Editing a minibinder against a globin domain

The target is a globin domain-containing protein from Mandibulata.

Target sequence: MTTLDESIQALENVDAFTAYLHQVGRSHTRVPGYKKEYFWRIQKPFLEAVSETLGDRYTENMETIYTVTIQFILETLVKGFEIGEKEKGV

Starting binder sequence: PPPSFAEILSLFPQIGPDSPPIPIDPENEDELKEAFKPEIKEVIEKSDDGGDDEEVFLQFIRVALKAI

Co-folded model of the target and the binder:
Amino acid sequence: MTTLDESIQALENVDAFTAYLHQVGRSHTRVPGYKKEYFWRIQKPFLEAVSETLGDRYTENMETIYTVTIQFILETLVKGFEIGEKEKGV
Amino acid sequence: PPPSFAEILSLFPQIGPDSPPIPIDPENEDELKEAFKPEIKEVIEKSDDGGDDEEVFLQFIRVALKAI
């Protein structure tokens, strides 16, 4: 029987991480000329660097996990950026 | 099966805003990739000393977040 407490703690960590990412994304509105689309530009170079460095150790399962995770992070950063834009009138 | 968001986040240490960022410039994608590689290699070398896949994954995510 999985404990309810363990499930609640995991959900709270997701909320905390999401709030942190929103805050980071929001802070980027202070960078002149930064656009929300710029967050997405790190995805390809990061995933390629992982693949090239790991070489044959890089599996399809790892590719899926990293792609989904980085996509979630970038989507969340963009949402935070959009909140910051509304607050600052940019 | 892929890990859930809960499993992913349970592996994160606190990531602070004071971490030094890797500069992000749309015209420097190749430069950004080359900047990631030494940090990724460091994570791999440490994991070969007895790390597990969850810690390696977490450290890779920290590398990506430093670019942000």
């Amino acid at each position: 029987m999985t404990t309810l407490d363990e499930s609640i703690q995991a959900l709270e960590n997701v909320d905390a991480f999401t709030a942190y990412l929103h805050q980071v994304g929001r802070s980027h509105t202070r960078v002149p000329g930064y656009k929300k689309e710029y967050f997405w530009r790190i995805q390809k170079p990061f995933l390629e660097a992982v693949s090239e460095t790991l070489g044959d150790r890089y599996t399809e399962n790892m590719e899926t996990i990293y792609t989904v995770t980085i996509q979630f992070i970038l989507e969340t950063l963009v949402k935070g950026f959009e909140i910051g834009e509304k607050e600052k009138g940019v | 099966p892929p890990p859930s968001f809960a499993e992913i986040l349970s592996l994160f240490p606190q990531i602070g805003p004071d971490s030094p960022p890797i500069p992000i410039d749309p015209e420097n994608e190749d430069e950004l990739k080359e900047a990631f590689k030494p940090e990724i290699k460091e994570v791999i070398e440490k994991s070969d000393d007895g790390g597990d896949d969850e810690e390696v994954f977490l450290q890779f995510i920290r590398v990506a977040l430093k670019a942000i």

The structures and the effect of every edit are inferred from computer predictions, not measured.

What happens when the starting binder, our first template, receives Ala6→Thr, Ile15→Val and Glu29→Asp? The mutant is predicted to be neutral, so the template stays. Binder position 6 has no steady contact, position 15 gives up only a glancing touch on target Tyr20, and position 29 still just brushes target Arg41 and Pro45.

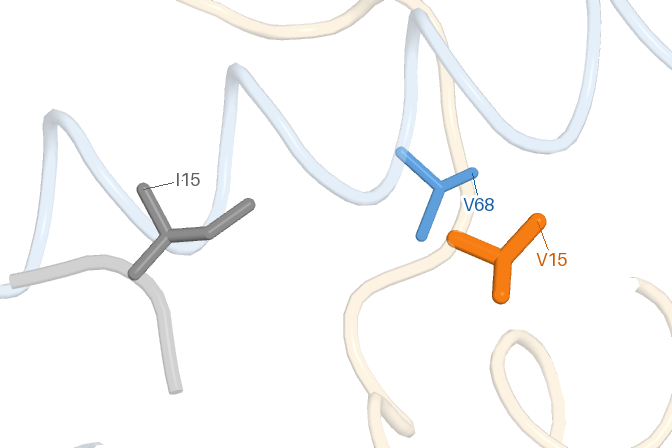
Ile15→Val near target Val68, with the old binder overlaid on the new pose, the old side chain gray, the new one orange and the target blue. Dashes in these pictures mark polar contacts in a single prediction; the text goes by what most predictions agree on, which may be fewer bonds.

How do Phe60→Val and Ile61→Met, neighbors in the binder's third helix, fare? Predicted affinity is higher, and this mutant becomes the template. Val60 trades target Val50 for Phe46 while keeping Tyr66. Met61 keeps target Thr69 and exchanges Ile73 for Phe46, Tyr66 and Ile70. A smaller side chain beside a flexible one may fit this hydrophobic patch better, though neither edit is tested alone.

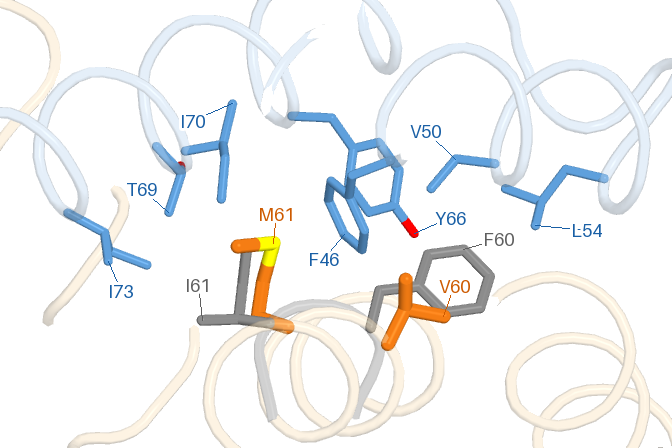
Phe60→Val and Ile61→Met with target Phe46, Val50, Tyr66, Thr69, Ile70 and Ile73.

What do Ile24→Tyr and Asp25→Ile do in the loop after the first helix? Predicted binding hardly moves, and neither is kept. Tyr24 grazes target Tyr34, while Ile25 rests against target Val31, Tyr34 and Tyr38, where the aspartate only skimmed Arg41. The added contacts do not explain the flat result.

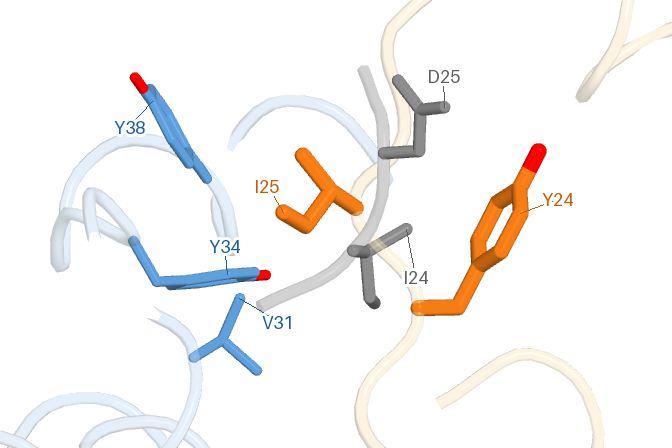
Ile24→Tyr and Asp25→Ile with target Val31, Tyr34 and Tyr38, the old binder overlaid on the new pose.

What about Leu9→Gln and Ile15→Leu in the first helix? The pair is predicted to be neutral and is dropped. Neither original residue has a steady partner in this template. Gln9 lightly touches target Asn13 and Ala16, and Leu15 leans on target Tyr20, apparently too little to matter.

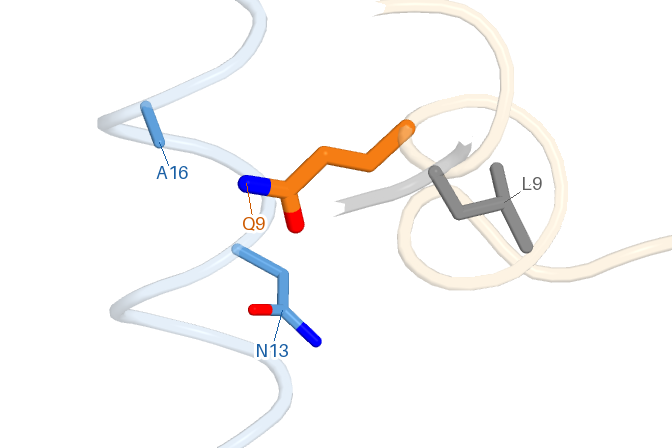
Leu9→Gln with target Asn13 and Ala16, the old binder overlaid on the new pose.

How does the template respond to Asp18→Glu, Ile44→Glu and Asp52→Asn? Predicted affinity is about the same, so it stands. Binder loop positions 18 and 52 remain free of steady contacts. In the second helix, Glu44 loses target Thr53 but still meets Leu54, suggesting a site exposed enough to tolerate a charge.

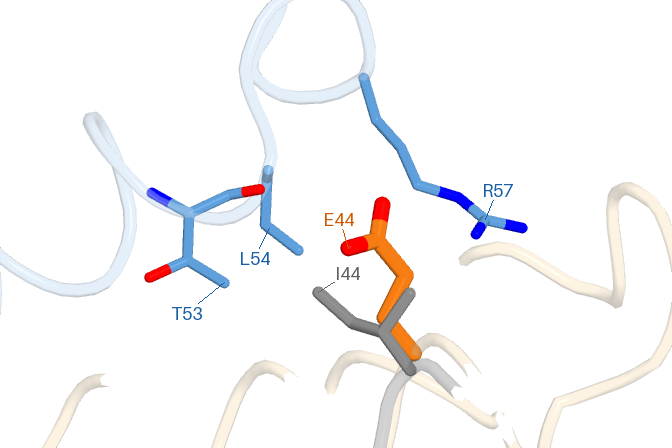
Ile44→Glu with target Thr53, Leu54 and Arg57.

What follows from Val60→Lys and Met61→Tyr? The mutant is expected to be a far weaker binder and is discarded. Both template residues sit against target Phe46 and Tyr66, but the mutant cannot be placed reliably, so its contacts are unknown. Burying a lysine charge is costly and a rigid tyrosine may not fit; either could be responsible.

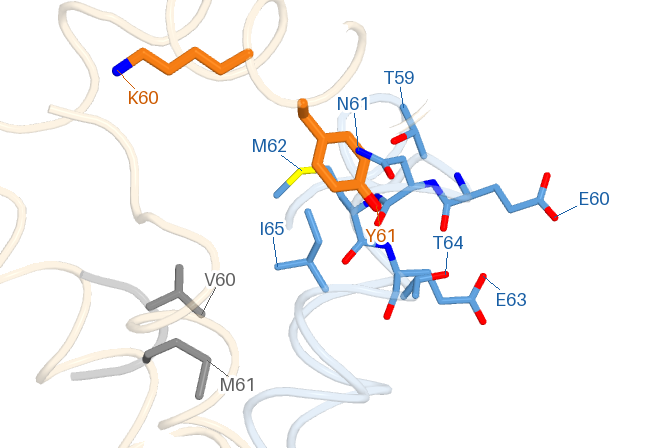
Val60→Lys and Met61→Tyr, overlaid on the template's pose, with target residues Thr59 through Ile65.

What is the effect of Glu7→Asp with Lys33→Arg? It is neutral in the prediction, and the template is unchanged. Asp7 only grazes target Ala10. Arg33, in the second helix, preserves the lysine's contacts with target Pro45 and Ala49 and its salt bridge to Glu52, and adds a bridge to Glu48. Either positive side chain seems to suit this acidic patch.

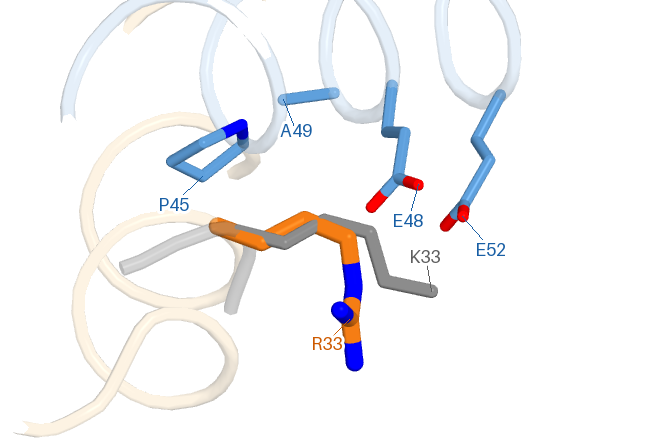
Lys33→Arg with target Pro45, Glu48, Ala49 and Glu52.

Where do Phe12→Leu, Ile24→Leu and Phe36→Leu leave the design? They leave it level in the prediction and are not retained. Binder position 12 shifts from target Thr69 to Phe17 and Tyr20, and position 24 still has no steady partner. Leu36 loses target Ile42 and Pro45 but holds Phe46, so an aromatic ring seems optional there.

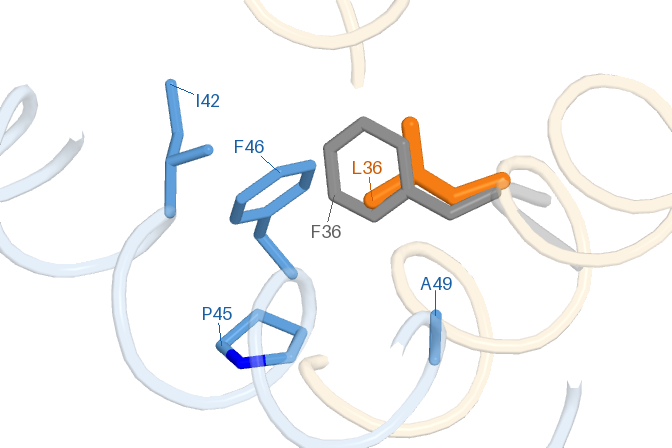
Phe36→Leu with target Ile42, Pro45, Phe46 and Ala49.

How do Gly16→Ile, Pro26→Leu and Ile68→Leu, all outside the helices, turn out? The mutant comes out ahead in the prediction and replaces the template. Ile16 reaches target Phe17 and Tyr20, where glycine had no steady contact, and Leu26 brushes target Tyr34 and Arg41. Leu68 retains the backbone hydrogen bond to target His28 and the contacts with Ile42 and Leu77. Covering two aromatic rings with Ile16 is a plausible source of the gain, but no mutant isolates it.

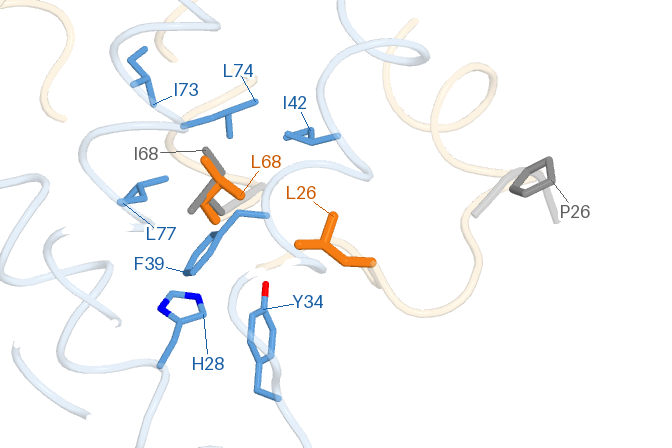
Pro26→Leu and Ile68→Leu with target His28, Tyr34, Ile42 and Leu77.

What comes of Phe12→Pro, Ile40→Phe and Ala67→Phe? Together they are predicted to be neutral, so the template stays. Pro12 gives up target Phe17, Thr69 and Phe72, while Phe40 adds target Phe46 to the isoleucine's Ala49, Val50 and Thr53. Phe67 finds no partner. Loss and gain may cancel, helped by binder Phe5 moving onto target Phe72.

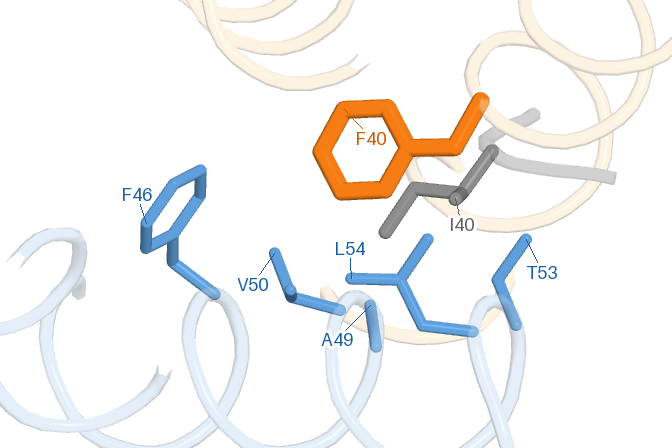
Ile40→Phe with target Phe46, Ala49, Val50 and Thr53.

What about Glu29→Gln with Ala64→Leu? Predicted affinity holds steady, and the edits are dropped. Gln29 hydrogen-bonds to the backbone of target Arg41, which the glutamate simply lay against. Leu64 adds target Ile42 to Phe46, but binder Met61 loses target Phe46 and Thr69. Extra bulk in the third helix may merely displace a neighbor.

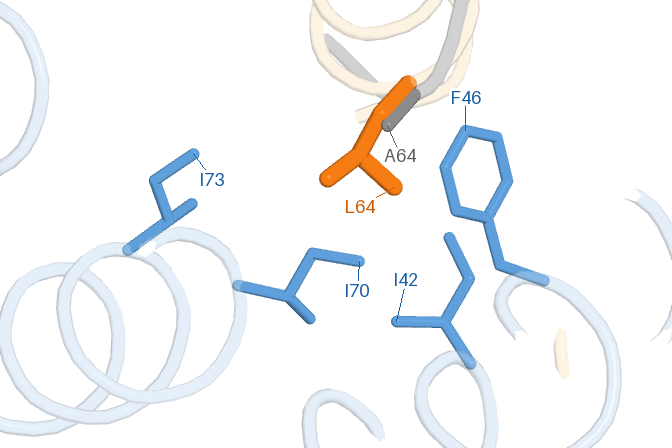
Ala64→Leu with target Ile42, Phe46, Ile70 and Ile73.

How do Glu7→Thr, Leu32→Ala and Val56→Ile fare? They are predicted to be beneficial and enter the template. Thr7 has no steady contact, and Ala32 keeps target Pro45 while releasing Arg41. Ile56 settles against target Arg57, which valine only grazed, and binder Glu29 regains a salt bridge to target Lys44. The second helix may seat better with less bulk, though credit cannot be divided.

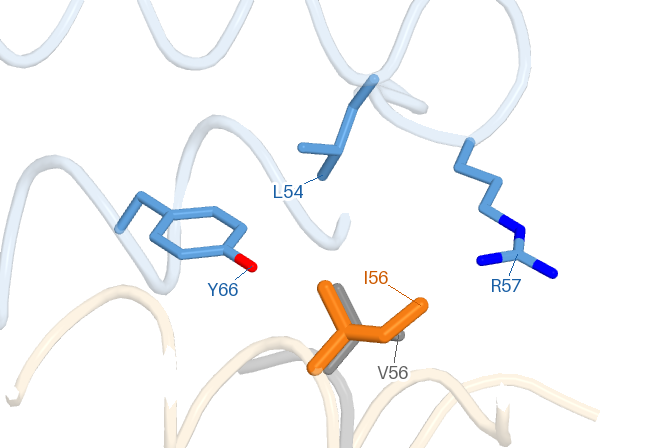
Val56→Ile with target Leu54, Arg57 and Tyr66.

What happens with Pro2→Ser and Lys37→His? The mutant is predicted to bind worse and is set aside. Ser2 adds a hydrogen bond to target Asn61, which proline already touched. His37 still meets target Ala49, but a hydrogen bond replaces the salt bridge to Glu52. Histidine is mostly uncharged, so lost attraction is a possible cause, as is a floppier terminus without proline.

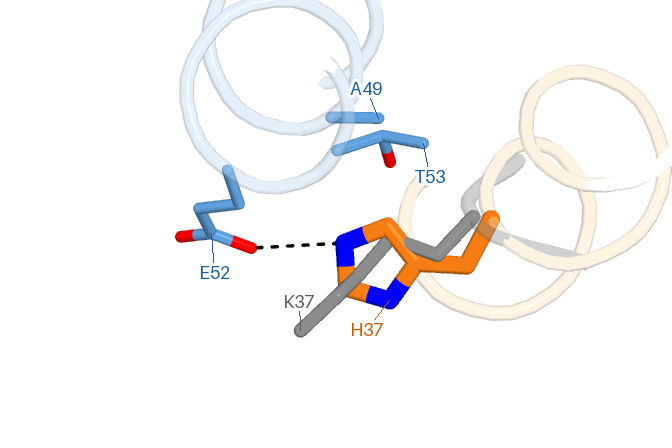
Lys37→His with target Ala49, Glu52 and Thr53.

What do Ile15→Val, Ile56→Leu and Phe57→Leu do? Predicted affinity is lower, and the template stands. Val15 loses target Phe17, a contact absent when this edit first appeared. Leu56 only skims target Arg57 and nearby residues, and Leu57 keeps target Ile65 and Tyr66 but misses Thr69. All three thin the packing, so any could contribute.

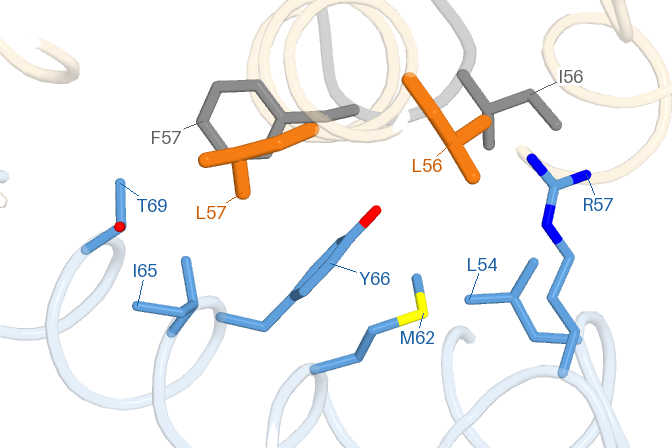
Ile56→Leu and Phe57→Leu with target Arg57, Ile65, Tyr66 and Thr69.

How does the design take Ile8→Met and Met61→Glu? It comes out behind in the prediction, so both are rejected. Met8 loosens the first helix's contact with target Ile65. Glu61 hydrogen-bonds to target Thr69 but abandons Phe46, Tyr66 and Ile70. One hydrogen bond probably cannot repay the cost of placing a charge in this hydrophobic patch.

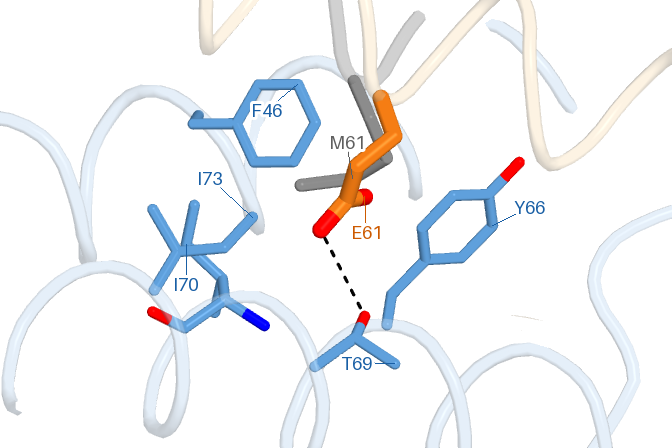
Met61→Glu with target Phe46, Tyr66, Thr69 and Ile70.

What results from pairing Leu26→Tyr with Lys33→Arg? The pair is predicted to be deleterious and is not kept. Tyr26 still touches target Ile42 and exchanges packing against Arg41 for a backbone hydrogen bond. Arg33 bridges to target Glu48 instead of Glu52. Since Lys33→Arg was tolerated earlier, suspicion falls on the bulky tyrosine, but that mutant had a different template and kept the Glu52 bridge.

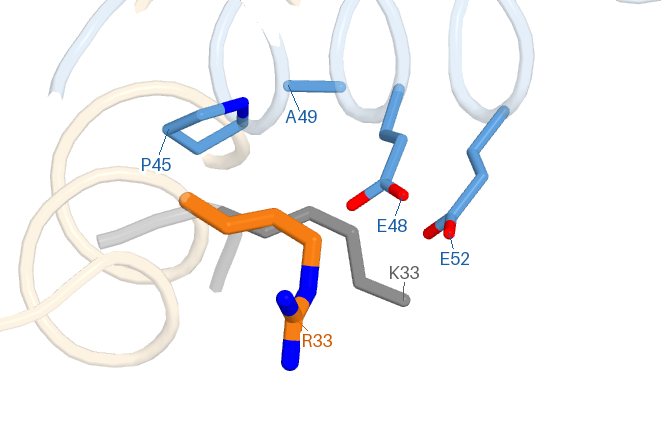
Lys33→Arg with target Pro45, Glu48, Ala49 and Glu52.

What about Lys37→Arg, Phe57→Leu and Leu65→Phe? This mutant is expected to be a weaker binder, and the template remains. Arg37 keeps the salt bridge to target Glu52 but leaves Ala49, and Phe65 meets target Phe17 and Ile73 just as leucine did. Leu57 again misses target Thr69. Two setbacks sharing that edit suggest the larger ring matters, without proving it.

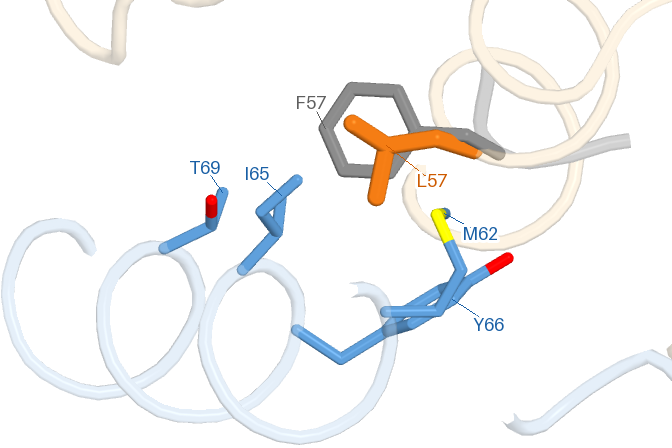
Phe57→Leu with target Met62, Ile65, Tyr66 and Thr69.

How do Pro3→Ala and Glu27→Leu affect the design? They are predicted to be neutral and are left out. Near the binder's N-terminus, Ala3 loses target Met62, while loop residue Leu27 loses a faint touch on target Arg41. Those contacts may be minor, or offset by binder Phe5 reaching target Thr69 and Phe72.

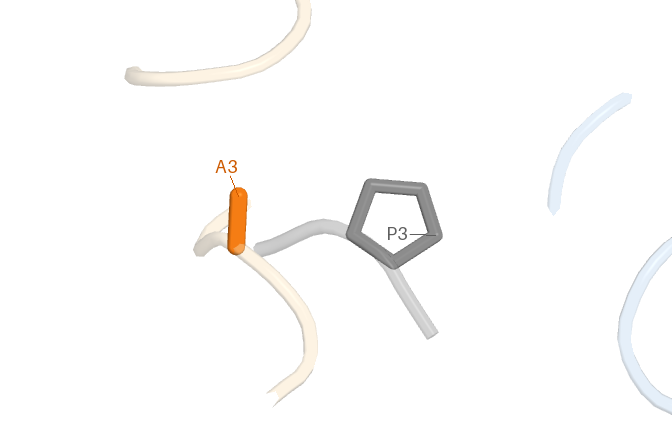
Pro3→Ala, with the old binder overlaid on the new pose and no target residue close enough to draw.

What happens with Pro3→Leu and Ser10→Arg? The mutant is predicted to bind better and becomes the template. Leu3 keeps target Met62, adds Ile65 and forms a backbone hydrogen bond with Asn61. Arg10 makes a backbone hydrogen bond with target Asn13, which serine only brushed. Both may anchor the binder's N-terminal end, and a longer hydrophobic side chain at position 3 could reach what alanine could not.

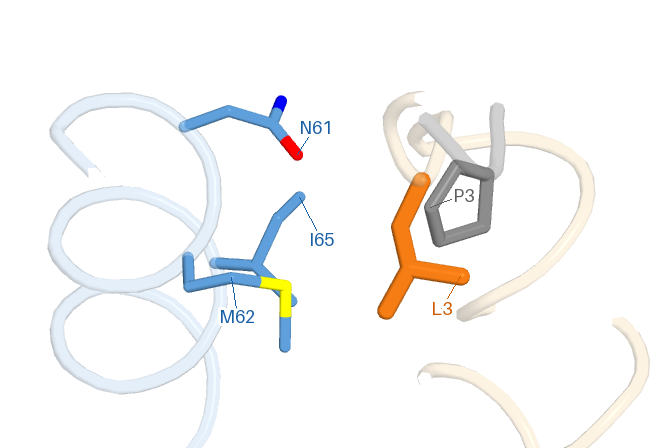
Pro3→Leu with target Asn61, Met62 and Ile65.

The best design overall carries Pro3→Leu, Glu7→Thr, Ser10→Arg, Gly16→Ile, Pro26→Leu, Leu32→Ala, Val56→Ile, Phe60→Val, Ile61→Met and Ile68→Leu. Its interface is confidently modelled, and its predicted affinity is far higher than the starting binder's.

Final binder sequence: PPLSFATILRLFPQIIPDSPPIPIDLENEDEAKEAFKPEIKEVIEKSDDGGDDEEIFLQVMRVALKAL

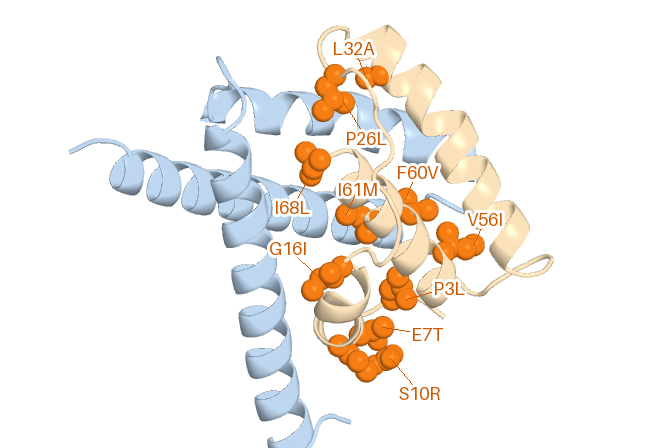
The final complex, with the target pale blue, the binder pale orange and side chains that differ from the start as orange spheres.

For this target, the predictions favor a hydrophobic third helix against target Phe46, Ile65, Tyr66, Thr69 and Ile70: an aromatic ring at binder position 57, a compact valine at 60 and a flexible methionine at 61. Binder positions 36 and 40 extend this surface with aliphatic or aromatic side chains. Around it, the predictions favor binder Leu3 on target Met62 and Ile65, Ile15 and Ile16 on target Phe17, and Leu68 on target Ile42 and Leu77. Lysines at binder positions 33 and 37 complement the acidic patch around target Glu52.

The predictions disfavor mutants that put a charge at binder position 60 or 61, shrink Phe57, replace Lys37 or put tyrosine at 26, although each of these edits came with others. They also give little reward for added contacts alone, such as those around target Tyr34 and Tyr38.